# Fitting a nanobody to a charged surface with a hydrophobic patch

This site mixes two kinds of chemistry. Exposed leucine and valine side chains offer hydrophobic surface, but arginines, lysine and acids surround them, so a binder must cover the patch without stranding nearby charges. The target is an antitoxin Xre/MbcA/ParS-like toxin-binding domain-containing protein, and the binder is a nanobody. All structures and binding changes here are computed predictions, not measurements.

Target sequence: MAWTLTVDRVIAPRDAASLRDPLPLLERLQRAFGQRAVSRLLDVGAGTVANWMSGKRSMSAPMIKRVIDLHDVFSRALQIYEPQVVVDWLLGNDRYLDGRRPIDVLVLEGAGPLVEALDGHASLGYP

Starting nanobody: DVQLVESGGGLVQPGGSLRLSCAASESISEDAVIAWYRQGPGEQRELVAVIYHGGILKYADSVKGRFTISRDNAKNMVYLLMSNLRPEDTAVYYCNRGRDAPWGQGTQVTVSS

Computed backbone of the complex, before any changes:
């Protein structure tokens, strides 16, 4: 059975090439931030990340999208900041997001606004 | 384990008002992020209004000035007051804690003469 959810659950079948295997992305996030930070950013228990990495448990489509979005933001932010600064930014308050927490904006709106905020950081030299 | 249940939808004439309710099954943090989404016939679900952490409010451009999101923590309720309704506001409305959370049944709003 195949179905298409383009907004909130499953990427469309015609985008199968864009359904990247999230485990390499998750591994990269874990290496850069540590397991604890990744668990906090994804709002899951530490055991959940380990079970995904070992294959004992699969990720839901929404969680796969969140990992992909987080990795995209992470890759851009690391051009400017060290990993711990990126974690502090994601969980803190950002003036370019009108005082909102970047991690909340990522969950509700996706990566676009975060990329714009990072462009602002580069112009002013601070998060 | 917090369940969110939408209610308050109905049939209303253009220019009318409705207040939608989002009931939480248990107490939620005053800083919890709560959003209203809607999905029209044959359309993708879209974000309508959000209470962000710290009480910051954001709205879709299509509803700014007409819709107001608010919360009543004593009643574990979040509301969407919709004013000056238009036929294009016809949709199933959902409240949710983020697009990665399970969706409820929603509440139908129909704006028709």
């Amino acid at each position: 059975m195949a179905w298409t959810l383009t907004v909130d659950r499953v990427i469309a079948p015609r985008d199968a090439a864009s359904l990247r295997d999230p485990l390499p992305l998750l591994e990269r996030l874990q290496r850069a931030f540590g397991q604890r930070a990744v668990s906090r950013l994804l709002d899951v228990g530490a055991g959940t990340v380990a079970n995904w990495m070992s294959g004992k448990r699969s990720m839901s489509a929404p969680m796969i999208k969140r990992v992909i979005d987080l990795h995209d933001v992470f890759s851009r932010a690391l051009q400017i900041y060290e990993p711990q600064v990126v974690v502090d930014w994601l969980l803190g308050n950002d003036r370019y997001l009108d005082g909102r927490r970047p991690i909340d904006v990522l969950v509700l709106e996706g990566a676009g606004p975060l990329v714009e905020a990072l462009d602002g950081h580069a112009s002013l030299g601070y998060p | 384990d917090v369940q969110l249940v939408e209610s308050g939808g109905g049939l209303v004439q253009p220019g009318g008002s409705l207040r939608l309710s989002c009931a939480a099954s248990e107490s939620i943090s005053e800083d919890a992020v709560i959003a209203w989404y809607r999905q029209g016939p044959g359309e993708q679900r879209e974000l309508v209004a959000v209470i962000y952490h710290g009480g910051i409010l954001k709205y879709a451009d299509s509803v700014k000035g007409r819709f107001t999101i608010s919360r009543d923590n004593a009643k574990n309720m979040v509301y969407l007051l919709m004013s000056n309704l238009r036929p294009e506001d016809t949709a199933v409305y959902y409240c949710n804690r983020g697009r990665d959370a399970p969706w409820g049944q929603g509440t139908q709003v129909t704006v028709s003469s």

Numbering is sequential along each chain, with no antibody scheme. Initially, binder Val33 in CDR1 and Val50 and Tyr52 in CDR2 gather around Leu108, on the target helix spanning Asp104 to Glu109. CDR2 also meets the target loop from Asp98 to Arg101, while CDR3 reaches toward target Pro62, Lys65 and Asp69. Each variant is built on, and compared with, the best design so far.

## The loops around the target helix

The first variant changes binder Val50 and Tyr52 to Leu, and Arg99 and Asp100 to Asn. The bottom line is much poorer predicted binding. No reliable complex emerges. Removing Tyr52's hydrogen bond to target Glu109 and Arg99's salt bridge to target Asp69 could both contribute.

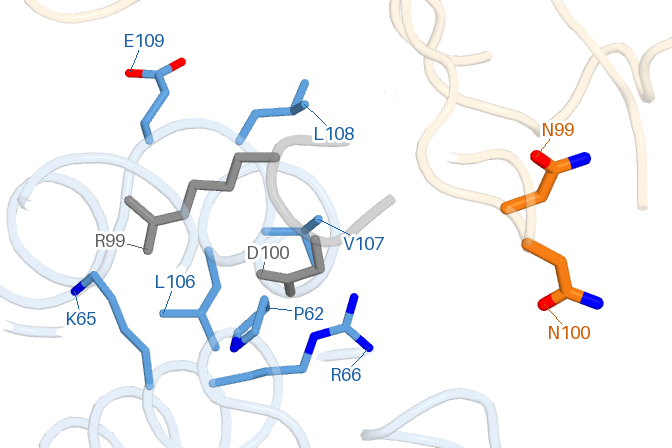
Binder Arg99 and Asp100 to Asn, overlaid on the earlier pose near target Lys65 and Leu108, with old side chains gray, new ones orange and target residues blue. These views use one predicted model apiece and draw its polar contacts as dashes; the discussion ignores those that don't recur across predictions.

With binder Lys58 to Ser and Ala101 to Leu, predicted affinity roughly equals that of the start, which stays. Serine gives up a salt bridge to target Asp98 but also removes a positive charge beside target Arg100, effects that may cancel. The leucine only grazes target Pro62 and Arg66.

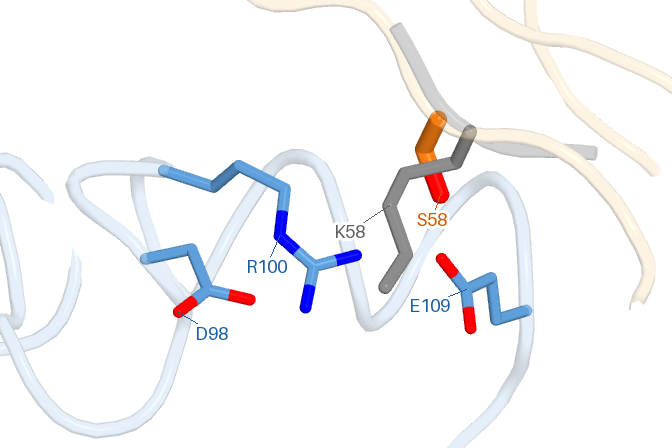
Binder Lys58 to Ser, with target Asp98, Arg100 and Glu109.

Changing binder Val33 to Pro and Asp100 to Leu tightens the modelled grip, and both carry forward. Proline keeps valine's contacts with target Asp104 and Leu108. Position 100 moves from target Pro62 to Lys65, whose long carbon chain can accommodate leucine. Binder Arg99 also gains a hydrogen bond to the backbone of target Leu106 and contact with Gly110. Neither substitution can be credited alone.

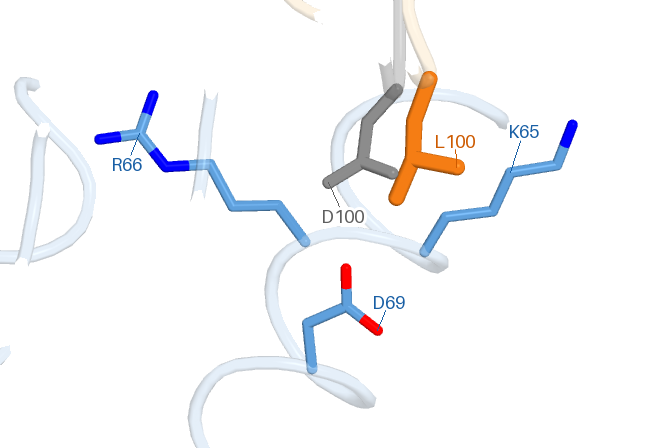
Binder Asp100 to Leu, with the old binder overlaid on the new pose beside target Lys65, Arg66 and Asp69.

Next come binder Ile34 to Pro, Val50 to Ser, Tyr52 to Ile and Ile56 to Thr. The result is far weaker predicted binding, with no dependable placement. The tyrosine ring that spanned target Arg100, Asp104, Val105 and Leu108 is gone, and proline may distort the binder's strand.

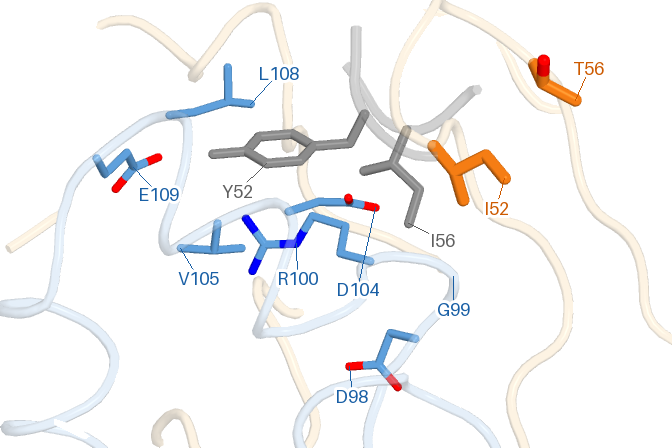
Binder Tyr52 to Ile and Ile56 to Thr, with target Gly99, Arg100 and Leu108.

## CDR3 and the edge of CDR2

Binder Arg99 to Lys with Leu100 to Asn gives about the same predicted affinity and is not kept. Lysine loses arginine's bonds to target Asp69 and Leu106 but preserves the backbone hydrogen bond with Val107. Asparagine touches target Pro62 and Lys65. The Asp69 salt bridge therefore seems dispensable in this setting.

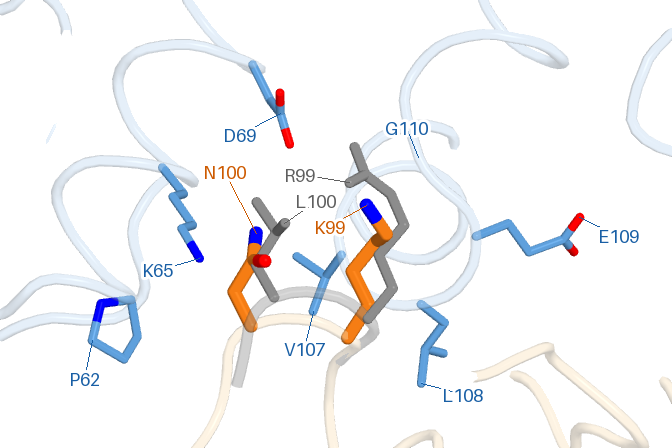
Binder Arg99 to Lys and Leu100 to Asn, with target Lys65, Asp69 and Val107.

With binder Val50 to Leu, Ile56 to Arg, Leu100 to Gln and Ala101 to Ser, the modelled grip loosens sharply. The complex is too uncertain to read. Ile56 had rested on target Gly99 and Arg100, so an arginine there might be repelled.

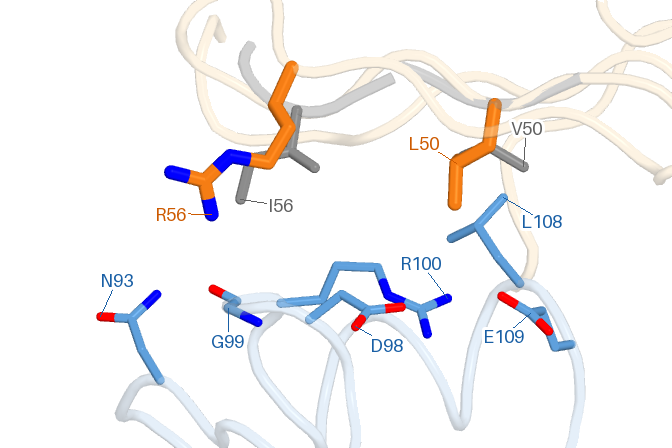
Binder Ile56 to Arg and Val50 to Leu, overlaid on the earlier pose near target Gly99, Arg100 and Leu108.

Another variant takes binder Ile34 to Met, Lys58 to Asp, Asn96 to Val and Arg99 to Trp. Predicted binding is much poorer, and no arrangement is trustworthy. A rigid indole may fit badly where flexible arginine followed target Leu106 through Gly110, though the other substitutions could matter too.

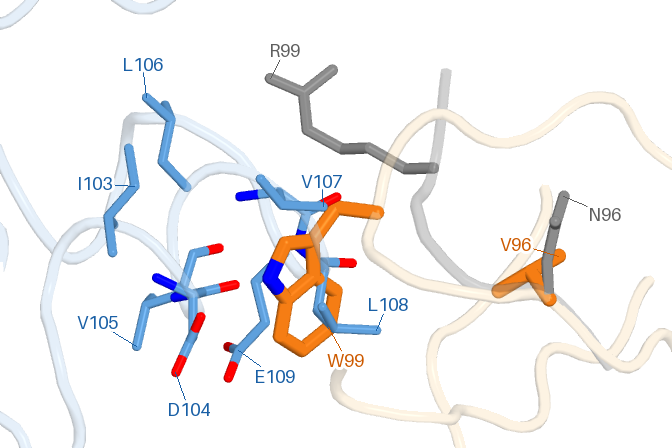
Binder Arg99 to Trp and Asn96 to Val, overlaid on the earlier pose along target Leu106 to Glu109.

For binder Lys58 to Arg with Leu100 to Tyr, predicted affinity far exceeds that of the best design so far, and both are adopted. Arginine sits against target Arg100 much as lysine did. Whereas leucine met only target Lys65, tyrosine also covers Arg66, Asp69 and Val107 and hydrogen-bonds to Asp69. A ring that lies against carbon chains and ends in a hydroxyl suits this mixed surface. That is the likelier source of the gain, although it is not isolated.

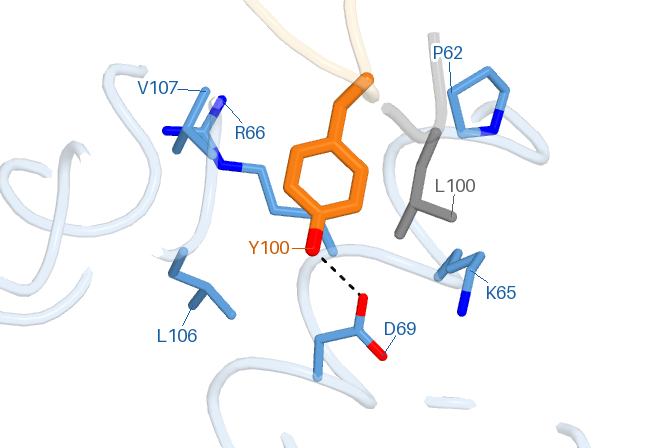
Binder Leu100 to Tyr, with target Lys65, Arg66, Asp69 and Val107.

## The surfaces around target Asp69 and Leu108

Changing binder Tyr52 to Ile, Arg58 to Asn, Arg97 to Ile and Tyr100 to Asp greatly loosens the modelled grip. The nanobody finds no convincing position. Both interface tyrosines disappear, and the new aspartate could repel target Asp69.

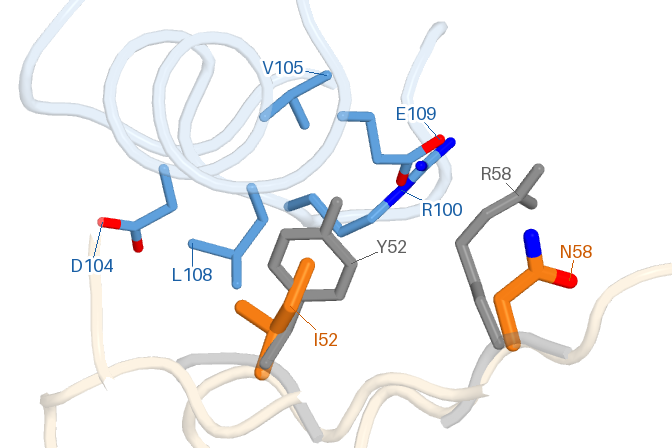
Binder Tyr52 to Ile and Arg58 to Asn, overlaid on the earlier pose near target Arg100, Leu108 and Glu109.

Binder Ile34 to Met, Arg58 to Asp, Gly98 to Asn and Tyr100 to Asn together yield much poorer predicted binding. Asp58 forms a salt bridge with target Arg100 but sits near the like charge of Glu109. Asn98 meets target Val107. Asn100 still hydrogen-bonds to target Asp69, yet no longer covers Arg66 or Val107. Binder Val50 and Tyr52 also lose some packing. Polar bonds apparently cannot replace the lost coverage here.

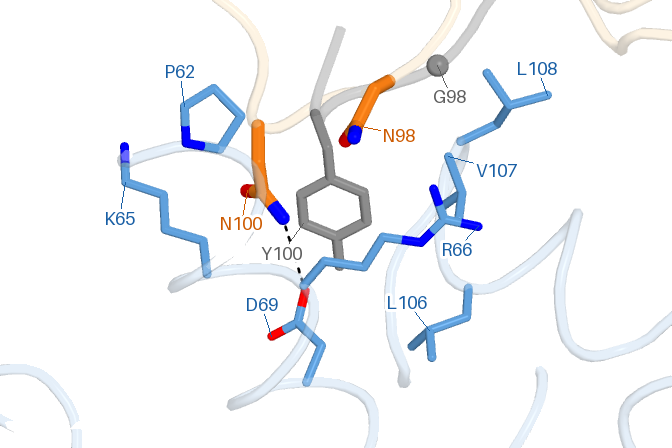
Binder Tyr100 and Gly98 to Asn, with target Lys65, Asp69 and Val107.

With binder Gly98 to Trp and Tyr100 to Glu, predicted affinity trails far behind, and the binding geometry is unresolved. Glycine lay just beside target Val107 and Leu108, perhaps leaving no room for tryptophan. Glutamate meanwhile trades the ring for a negative charge near target Asp69.

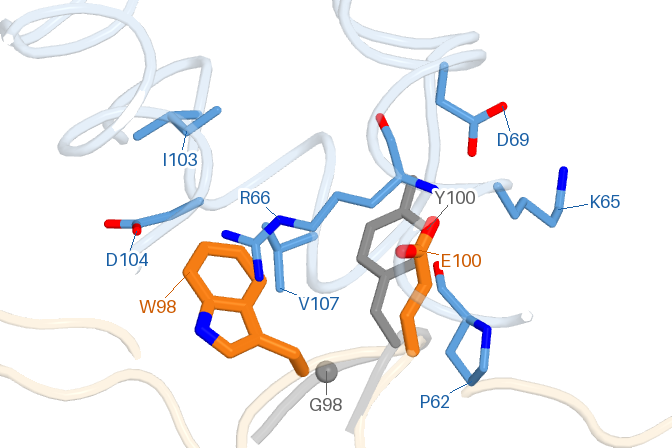
Binder Tyr100 to Glu and Gly98 to Trp, overlaid on the earlier pose near target Lys65, Asp69 and Val107.

## CDR2 and its neighbours across the helix

The next variant changes binder Val50 to Ile, Tyr52 to Trp, Arg97 to Ile and Gly98 to Asn. Its modelled grip is far looser. The nanobody adopts another pose, in which these residues leave target Leu108 for Tyr81 and Val85, and Trp52 also reaches target Asp88, Trp89 and His121. These contacts say little about tryptophan at the original site.

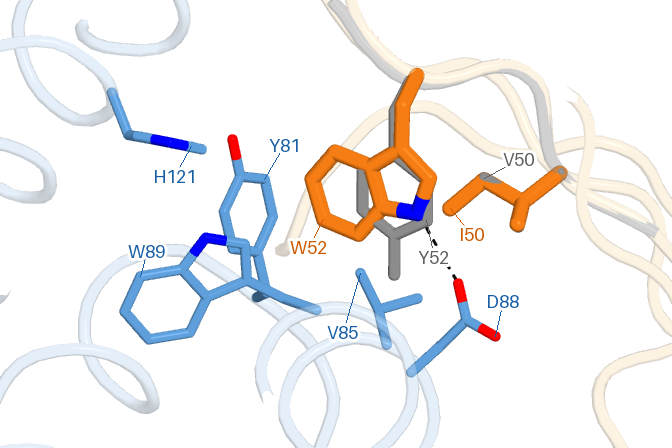
Binder Tyr52 to Trp and Val50 to Ile, with the old binder overlaid on the new pose near target Tyr81, Val85 and Trp89.

For binder Val50 to Ala and Tyr52 to Glu, the bottom line is poorer predicted binding. Both still touch target Leu108. Glutamate pairs with target Arg100, but approaches Asp104 and gives up Val105 and Glu109. Binder Ile56 also leaves the target loop. Despite small gains elsewhere, a salt bridge seems a poor exchange for the ring.

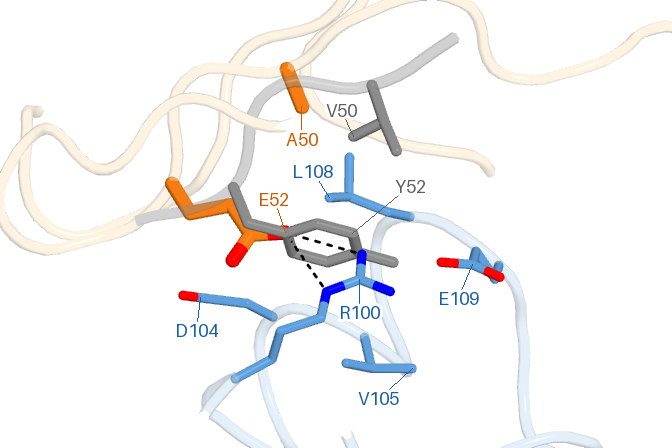
Binder Tyr52 to Glu and Val50 to Ala, with target Arg100, Asp104 and Leu108.

Binder Tyr52 to Trp with Arg99 to Thr leaves predicted affinity far below the best design so far. Tryptophan keeps most of tyrosine's contacts but loses target Glu109. Threonine hydrogen-bonds to the backbone of target Val107, yet misses Asp69, Leu106, Leu108 and Gly110. Binder framework residues Tyr37 and Leu47 also lose their hold on the helix. Since lysine was tolerated at 99, threonine's short reach is a plausible cause.

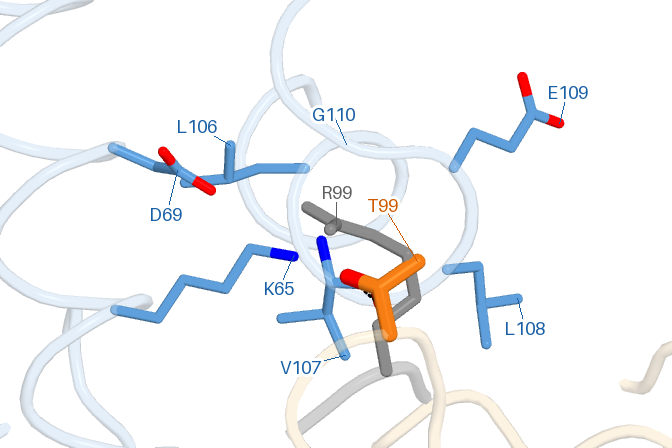
Binder Arg99 to Thr, with target Asp69 and Leu106 to Gly110.

Changing binder Tyr52 to Lys, Arg58 to Asn, Arg99 to Tyr and Tyr100 to Ile loosens the modelled grip drastically. No credible complex forms. The side chains with the broadest contacts are all replaced together, so blame cannot be divided.

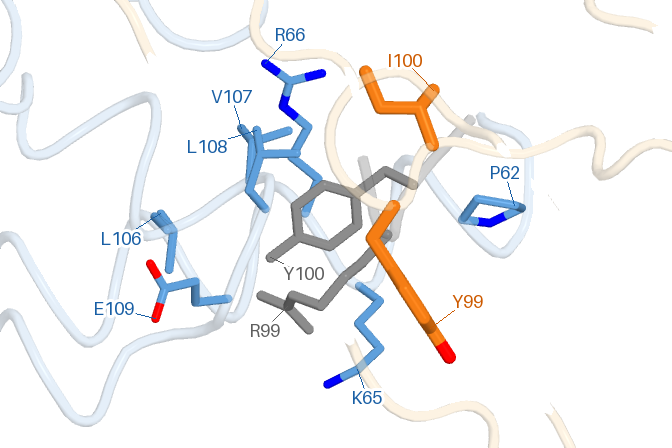
Binder Arg99 to Tyr and Tyr100 to Ile, overlaid on the earlier pose near target Lys65, Val107 and Leu108.

Binder Tyr52 to Arg, Ile56 to Asp, Arg97 to Gln and Tyr100 to Glu give much poorer predicted binding. Placement is again uncertain. Charged groups replace surfaces that lay against target Gly99, Val105, Val107 and Leu108, and shedding their water would probably be costly.

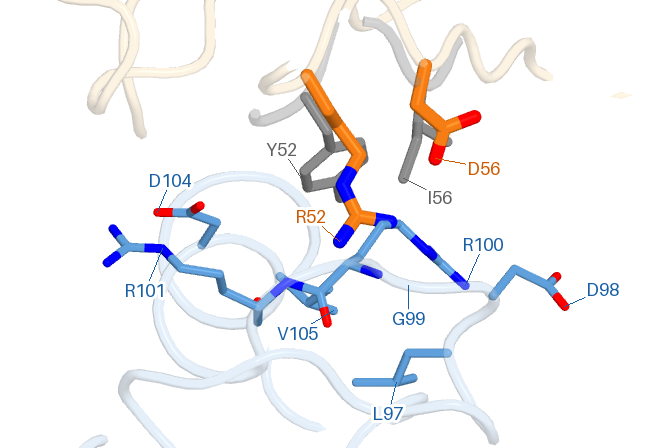
Binder Tyr52 to Arg and Ile56 to Asp, overlaid on the earlier pose near target Gly99, Arg100 and Val105.

With binder Ala32 to Ser, Ile34 to Val, Tyr52 to Trp and Arg58 to Lys, predicted affinity exceeds that of the best design so far, and all are kept. Tryptophan covers the same target residues as tyrosine, without the Glu109 hydrogen bond. Lysine regains the salt bridge to target Asp98. Ser32 only brushes the target and Val34 makes no lasting contact, but nearby binder Glu30 now pairs with target Arg40 and Arg101. The framework contacts of Tyr37 and Leu47 lapse. No single substitution can claim the gain.

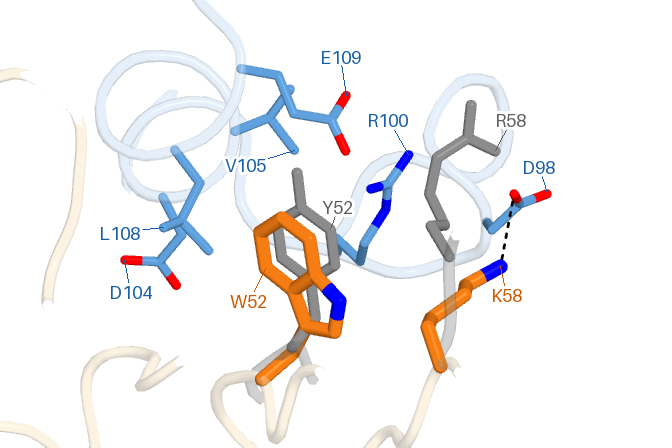
Binder Tyr52 to Trp and Arg58 to Lys, with target Asp98, Arg100, Leu108 and Glu109.

## The whole interface

This last variant is the overall best, with a confidently modelled interface and far stronger predicted binding than the start. It differs from the start by binder Ser32, Pro33, Val34, Trp52 and Tyr100.

Final nanobody: DVQLVESGGGLVQPGGSLRLSCAASESISEDSPVAWYRQGPGEQRELVAVIWHGGILKYADSVKGRFTISRDNAKNMVYLLMSNLRPEDTAVYYCNRGRYAPWGQGTQVTVSS

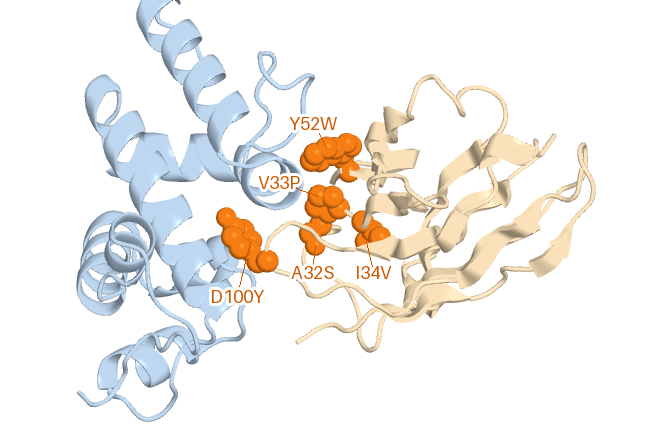
The final complex, with the target pale blue, the binder pale orange and side chains that differ from the start as orange spheres.

The predictions favor aromatic side chains at binder positions 52 and 100. Position 52 takes tyrosine or, in the right surroundings, tryptophan across target Arg100, Val105 and Leu108. Tyrosine at 100 covers target Lys65, Arg66 and Val107 while bonding to Asp69. Binder position 99 appears to need a long, flexible, basic side chain along the helix end, and arginine makes the fullest contacts.

Around this core, the favored design keeps compact nonpolar binder residues at 33, 50 and 56, and glycine at 98. At the rim, binder Glu30 faces target Arg40 and Arg101, binder Lys58 pairs with target Asp98, and binder Arg97 with target Asp43.

The predictions disfavor replacing either ring with a small or charged side chain, shortening position 99 to threonine or asparagine, putting an aromatic there, or enlarging position 98. Because substitutions always came in groups, these are patterns rather than isolated effects. Overall, they favor covering the hydrophobic surface first and matching charges around it.